The target is the protein TusB from Gammaproteobacteria: MLHIIKTVSALEDAMPLCSEQDDILLIEDAVYAANSQHNAFSHLKNRSVFVLESDAQARGIANRISPSLTIVNYSGFVELTAKQDKSLTWD

The starting binder is a nanobody of 117 residues: EVQLVESGGGLVQPGGSLTLSCAASGFSSPPDIMAWYRQAPGKKRELVAFINISGKSSYMDSVKGRFTISRDNAKNSVYLQMNSLRAEDTAVYYCAAKLRGTLILSWGQGTLVTVSS

Modelled complex:
Amino acid sequence: MLHIIKTVSALEDAMPLCSEQDDILLIEDAVYAANSQHNAFSHLKNRSVFVLESDAQARGIANRISPSLTIVNYSGFVELTAKQDKSLTWD
Amino acid sequence: EVQLVESGGGLVQPGGSLTLSCAASGFSSPPDIMAWYRQAPGKKRELVAFINISGKSSYMDSVKGRFTISRDNAKNSVYLQMNSLRAEDTAVYYCAAKLRGTLILSWGQGTLVTVSS
């Protein structure tokens, strides 16, 4: 299952409910949690996490994304949503 | 002892509706999160919808606009209104809940929903 997360507060709600096999995609304001110094980053440890590049660039944090996360462009976002059986969006 | 008891499952035709209910008991305080999961035969259990204590909710994208989760904090109960049901919604539906500050979900025994003509 793909979890599409739009805000940092939604990330905190989502992570207890995600299984270890699930993929996590950070978009919109949720990309702030991709910085390893952010308080919410601890939720992302040992998870399969993707970050939408355009949203990170728009927020000025593209250079601060943890190297443990995978950066995807819009094409990669479309591919990720097309590969997954199911998705759930958190806002 | 914590108990979650689902009800409202059954056989329904495509396009039909069902309301699932889950009564929670034995929690020391109202659960922070209540959720519905489902498991189809041969598939992994998947999150369908969640609702937190303040009433904020999220849904699996394939059920948005068709399913509505709600909760009654006074009764420690969660509901899933399922409309416009499709064959792919056929599954055992599980109620789940957790307290704030924990990572462990408590689970119900499940209720079967079959969507077939």

The site on TusB combines a helical stretch, which includes Asp13, Pro16 and Leu17, with a strand running from Lys86 to Trp90 and the terminal Asp91. In the starting model, binder Ile33, Leu47, Phe50 and Leu105 gather around target Leu17, with Leu47 and Phe50 also reaching target Trp90. The nanobody's framework meets the strand, where binder Glu46 forms a salt bridge with target Lys86 and binder Asp61 hydrogen-bonds to target Ser87.

Residues are numbered sequentially along each chain, without an antibody numbering scheme. Every structure and every effect on binding described here comes from computation, with no experimental measurement behind it. Each trial starts from the best design so far and is compared with it.

Trial 1 changes lysine 98 to tyrosine in the binder's CDR3 and is predicted to diminish binding. The lysine rests against target Pro16, whereas the tyrosine variant cannot be placed reliably on the target. A flexible chain may fit beside the proline better than a rigid ring, but there is no dependable structure to confirm this.

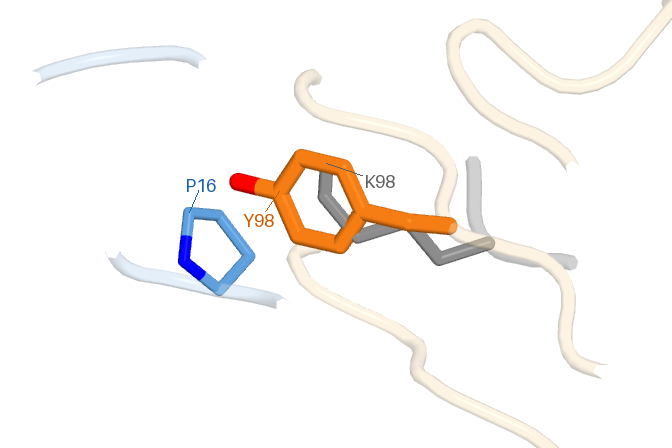
Lysine 98 to tyrosine beside target Pro16, with the old side chain in gray, the new one in orange and the target in blue. Here and below, any dashes link polar atoms that lie close in one sampled model; some don't hold up in repeat predictions, and the text doesn't count them.

Trial 2 combines serine 58 to arginine in CDR2 with leucine 105 to tyrosine in CDR3, and the pair is predicted to diminish binding. The serine only grazes target Leu88, Thr89 and Trp90, while the leucine lies against target Leu17. The variant has no trustworthy bound model. Both replacements are bulkier and could crowd the interface, but neither can be blamed individually. The starting design stays.

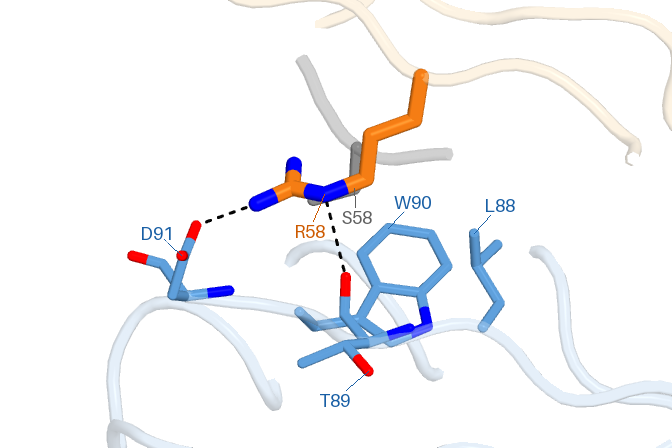
Serine 58 to arginine, shown with target Leu88, Thr89, Trp90 and Asp91.

In trial 3, mutating aspartate 32 to tyrosine in CDR1 is predicted to boost binding. The aspartate has no lasting contact with TusB, but the tyrosine hydrogen-bonds to target Asp13. The benefit probably comes from extending a hydrogen-bond donor to that carboxylate, and perhaps also from removing a negative charge near it. This variant becomes the best design so far.

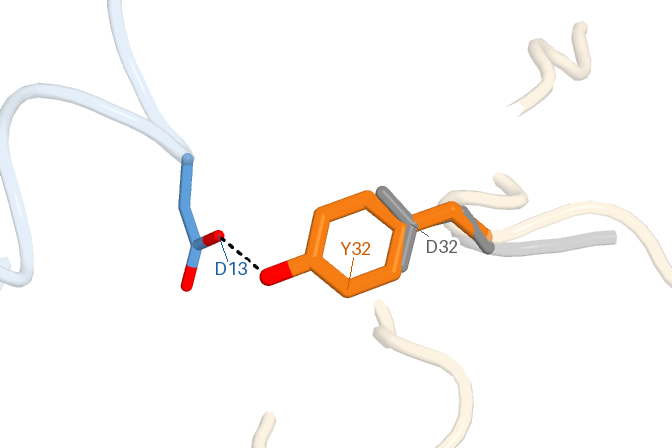
Aspartate 32 to tyrosine, shown with target Asp13.

Trial 4 turns tyrosine 32 to asparagine, which is predicted to diminish binding sharply. The tyrosine's hydrogen bond to target Asp13 is given up, and the modelling yields no reliable complex. Asparagine can also donate a hydrogen bond and carries no charge, so the result suggests that the reach or aromatic surface of tyrosine matters. Binder Tyr32 is kept.

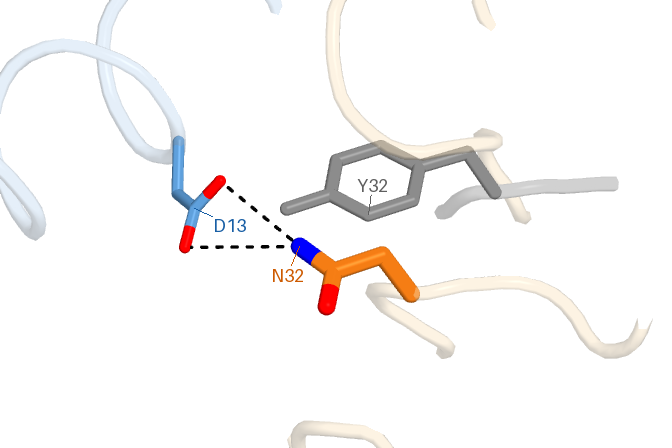
Tyrosine 32 to asparagine next to target Asp13.

Trial 5, serine 54 to aspartate in CDR2, leaves predicted binding about the same. Neither side chain keeps a contact with the target, so the added charge seems to sit too far from the interface to matter. The mutation is not carried forward.

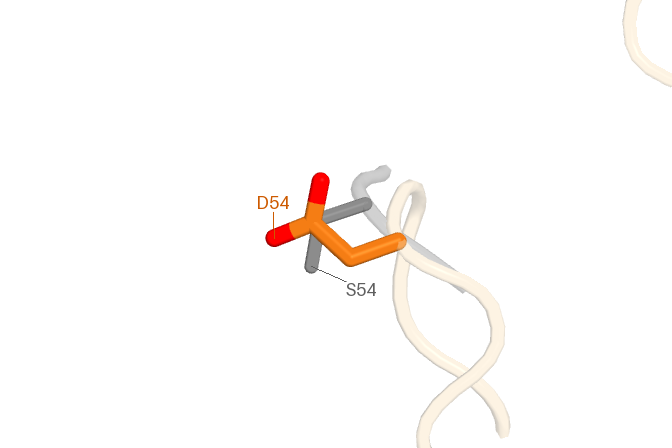
Serine 54 to aspartate, with no target residue near enough to draw.

Changing isoleucine 33 to leucine in CDR1, in trial 6, is predicted to diminish binding. In the best design so far, the isoleucine touches both Asp13 and Leu17 of the target, while leucine retains only Leu17. The side chains are equal in size and differ in where they branch, so the branch near the backbone in isoleucine probably fits this part of the helix better.

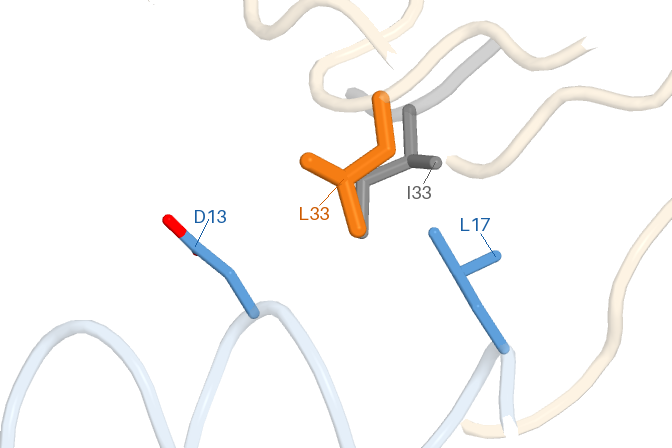
Isoleucine 33 to leucine, shown with target Asp13 and Leu17.

Trial 7 changes serine 57 to threonine in CDR2 and is predicted to boost binding. Neither residue engages the target steadily, but the neighbouring binder Ser58 now settles against target Trp90. The effect therefore looks indirect: the branched threonine may steady the local backbone and position its neighbour. Thr57 joins Tyr32 in the best design so far.

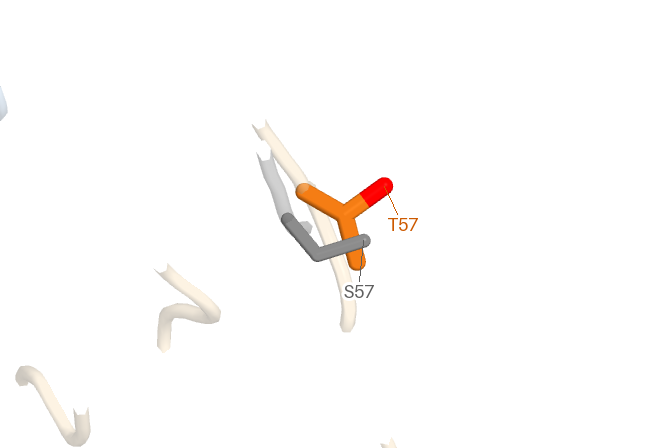
Serine 57 to threonine, with no target residue within drawing distance.

In trial 8, lysine 98 to aspartate is predicted to diminish binding. The short aspartate loses the lysine's contact with target Pro16, and the interface shifts. Binder Tyr32 and Asn52 lose their hydrogen bonds to target Asp13, and binder Ile33 trades Asp13 for Pro16. New contacts, including a salt bridge from binder Lys56 to Asp13, apparently do not compensate. Together with trial 1, this suggests that position 98 suits a long, flexible, possibly positive side chain.

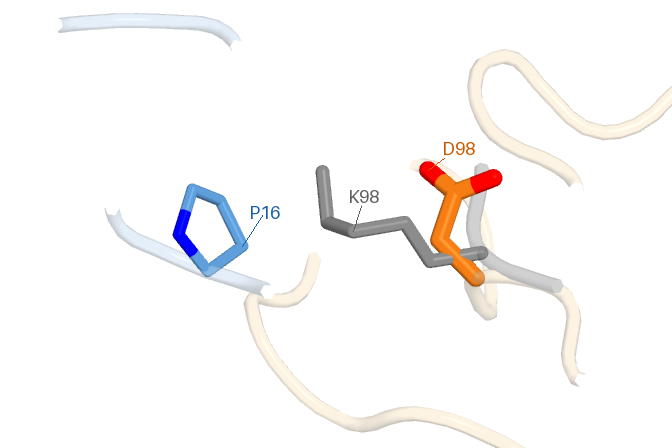
Lysine 98 to aspartate beside target Pro16.

Trial 9 pairs tyrosine 32 to tryptophan with phenylalanine 50 to tyrosine in CDR2, a combination predicted to boost binding. Tryptophan preserves the hydrogen bond from position 32 to target Asp13. Tyrosine keeps the phenylalanine's contacts with target Asp13, Leu17 and Trp90 and adds its own hydrogen bond to Asp13. That new bond is a plausible source of the gain, although the tryptophan may contribute too. Both mutations are carried forward alongside Thr57.

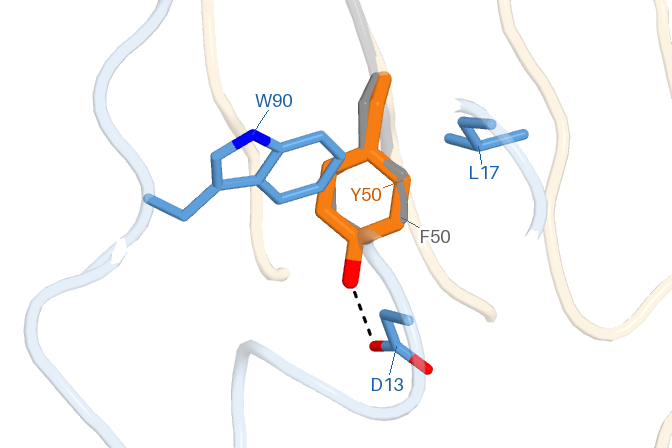
Phenylalanine 50 to tyrosine among target Asp13, Leu17 and Trp90.

Trial 10 makes the mutations tyrosine 50 to phenylalanine and serine 58 to threonine, which are predicted to diminish binding greatly. The first removes the hydroxyl that bonds to target Asp13, and the second adds a methyl group where serine meets target Trp90. No dependable arrangement of the complex emerges, so the lost bond, crowding or both could be responsible.

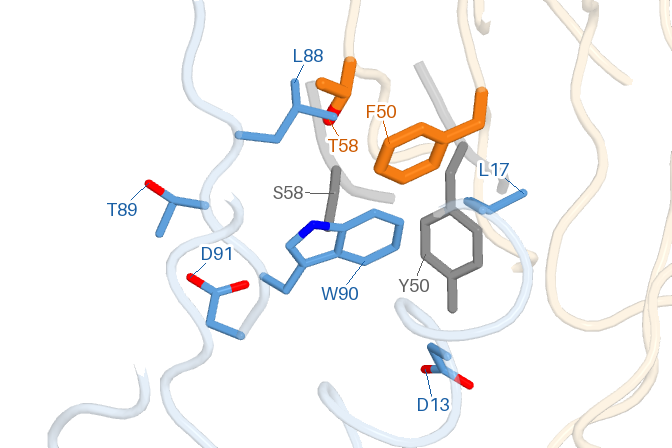
Tyrosine 50 to phenylalanine and serine 58 to threonine, with target Asp13, Leu17 and Leu88 through Asp91.

With tryptophan 32 to leucine and tyrosine 50 to glutamate, trial 11 is predicted to diminish binding severely. Both original rings hydrogen-bond to target Asp13, and the tyrosine also covers target Leu17 and Trp90. The variant's placement is uncertain, leaving only chemistry as a guide. A leucine side chain cannot donate a hydrogen bond, and glutamate would bring a negative charge to an acidic residue with hydrophobic neighbours.

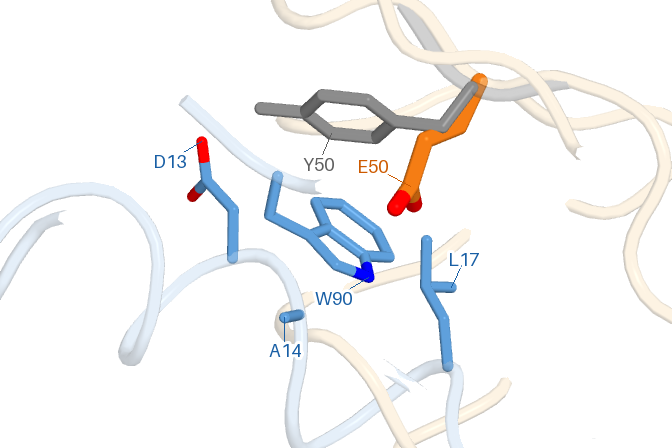
Tyrosine 50 to glutamate, overlaid on the earlier design's pose, with target Asp13, Ala14, Leu17 and Trp90.

Trial 12 changes tryptophan 32 to tyrosine and tyrosine 50 to tryptophan, and is predicted to diminish binding by a wide margin. Binder Tyr32 still bonds to target Asp13, but Trp50 leaves Asp13 and Leu17 to lie against target Leu88 and Trp90. Binder Asn52 also loses its bond to Asp13, and binder Ser58 parts from Trp90. Since tyrosine served well at position 32 earlier, the larger ring at position 50 is the likelier cause, though it is not tested alone.

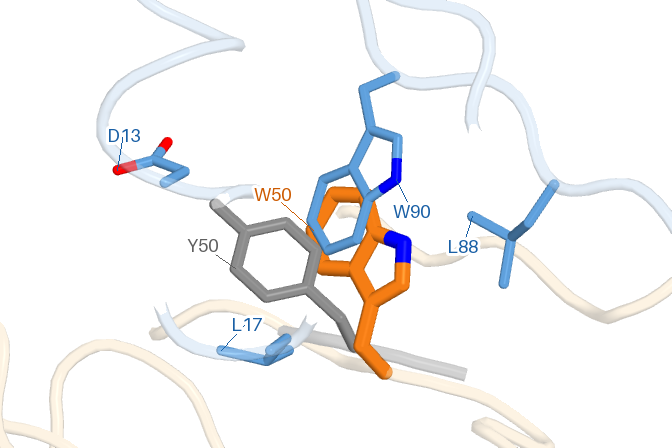
Tyrosine 50 to tryptophan, shown with target Asp13, Leu17, Leu88 and Trp90.

In trial 13, tyrosine 50 to phenylalanine together with lysine 56 to arginine in CDR2 is predicted to diminish binding strongly. Phenylalanine keeps the ring contacts but lacks the hydrogen bond to target Asp13. The lysine lies against target Asp91 and bonds to its backbone, whereas arginine forms a salt bridge with Asp13 instead. That bridge seems a poor exchange for the lost interactions, although the effects of the two mutations cannot be separated.

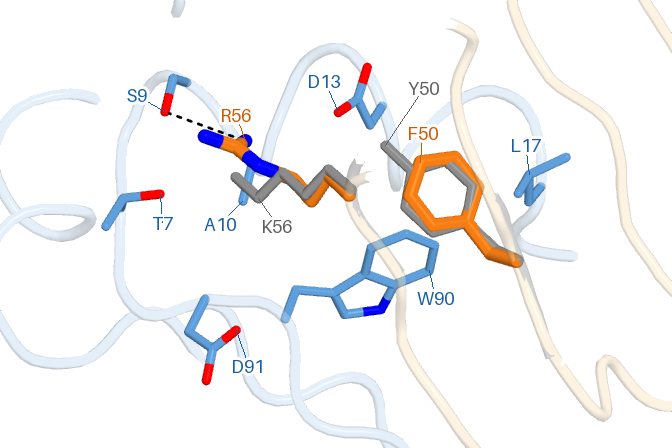
Tyrosine 50 to phenylalanine and lysine 56 to arginine, with target residues including Asp13, Leu17, Trp90 and Asp91.

Trial 14 mutates asparagine 52 to arginine in CDR2 and is predicted to diminish binding. The asparagine's hydrogen bond to target Asp13 becomes a salt bridge, and the arginine also bonds to the backbone of target Asp91. However, binder Tyr50 loses its hold on target Asp13 and Leu17 and picks up target Leu88. The long arginine appears to displace a valuable neighbour, which shows why a mutation must be judged across the whole interface.

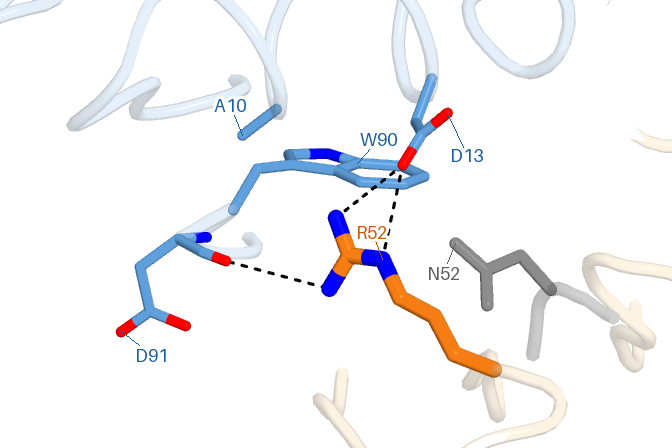
Asparagine 52 to arginine, shown with target Ala10, Asp13, Trp90 and Asp91.

Tyrosine 50 to histidine and asparagine 52 to arginine, combined in trial 15, are predicted to diminish binding. Arginine again forms a salt bridge with target Asp13. Histidine touches target Leu88 and Trp90 but lacks the tyrosine's contacts with Asp13 and Leu17, and binder Ser58 loses Trp90. As in trials 12 and 14, the poorer result accompanies position 50 leaving the helix, despite a new salt bridge between binder Lys56 and target Asp91.

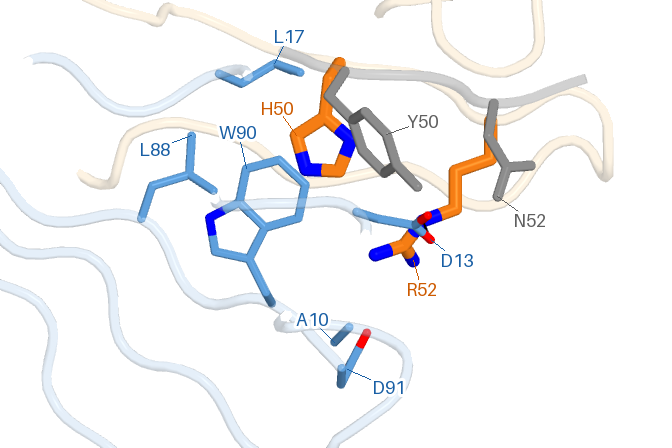
Tyrosine 50 to histidine and asparagine 52 to arginine, with target Ala10, Asp13, Leu17, Leu88, Trp90 and Asp91.

Trial 16 changes tyrosine 59 to aspartate in CDR2, which is predicted to diminish binding steeply. The tyrosine only brushes target Leu88 and Thr89, and the aspartate only Leu88, so direct contacts do not explain so large an effect. Binder Ser58 does move from target Trp90 to Leu88, hinting that the tyrosine helps hold this segment in place.

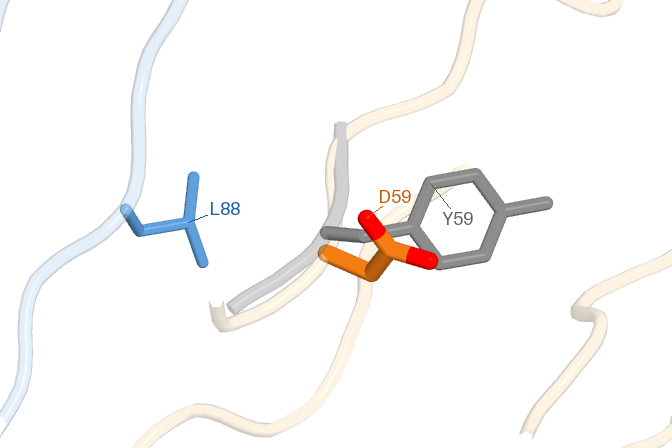
Tyrosine 59 to aspartate near target Leu88.

In trial 17, threonine 102 to serine in CDR3 leaves predicted binding essentially unchanged. Neither residue has a persistent contact with TusB, so losing a methyl group probably matters little here. The threonine is retained.

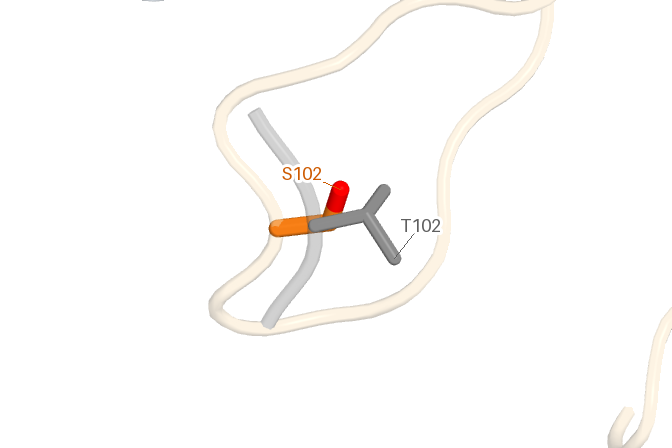
Threonine 102 to serine, with no target residue close enough to show.

The best design overall comes from trial 9. Relative to the start, it carries aspartate 32 to tryptophan, phenylalanine 50 to tyrosine and serine 57 to threonine. Together these are predicted to boost binding greatly, although the interface is modelled with only moderate confidence.

Its sequence is: EVQLVESGGGLVQPGGSLTLSCAASGFSSPPWIMAWYRQAPGKKRELVAYINISGKTSYMDSVKGRFTISRDNAKNSVYLQMNSLRAEDTAVYYCAAKLRGTLILSWGQGTLVTVSS

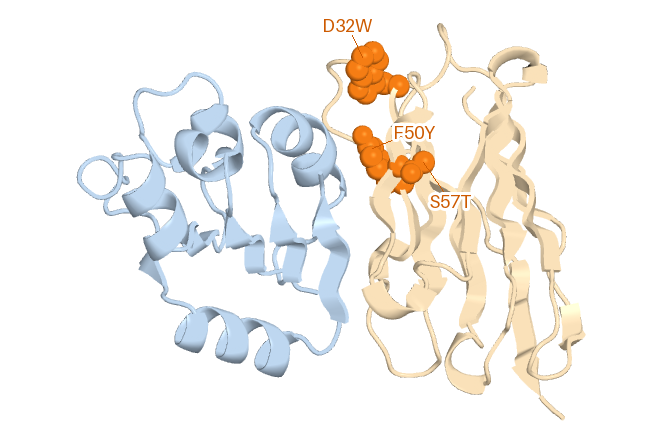
The whole final complex, with TusB in pale blue, the nanobody in pale orange and the side chains that differ from the start as orange spheres.

The predictions favor a binder that surrounds target Asp13 with neutral hydrogen-bond donors while covering target Leu17 and Trp90. On the binder, that means an aromatic donor such as tryptophan or tyrosine at position 32, tyrosine at 50 and asparagine at 52. Ile33 and Lys98 fit against the helix, Lys56 reaches target Asp91, and the small Ser58 meets target Trp90, apparently supported by Thr57 and Tyr59. The binder's framework residues Tyr37, Glu46, Leu47, Met60 and Asp61 also carry the modelled interface, though no trial varies them.

The predictions argue against short side chains at position 32, leucine at 33, arginine at 52, aspartate at 59, and tyrosine or aspartate at 98. Replacing Tyr50 or enlarging Ser58 also fares poorly, though always in combination with another mutation. Above all, a new salt bridge is not expected to help if it draws position 50 away from target Asp13 and Leu17.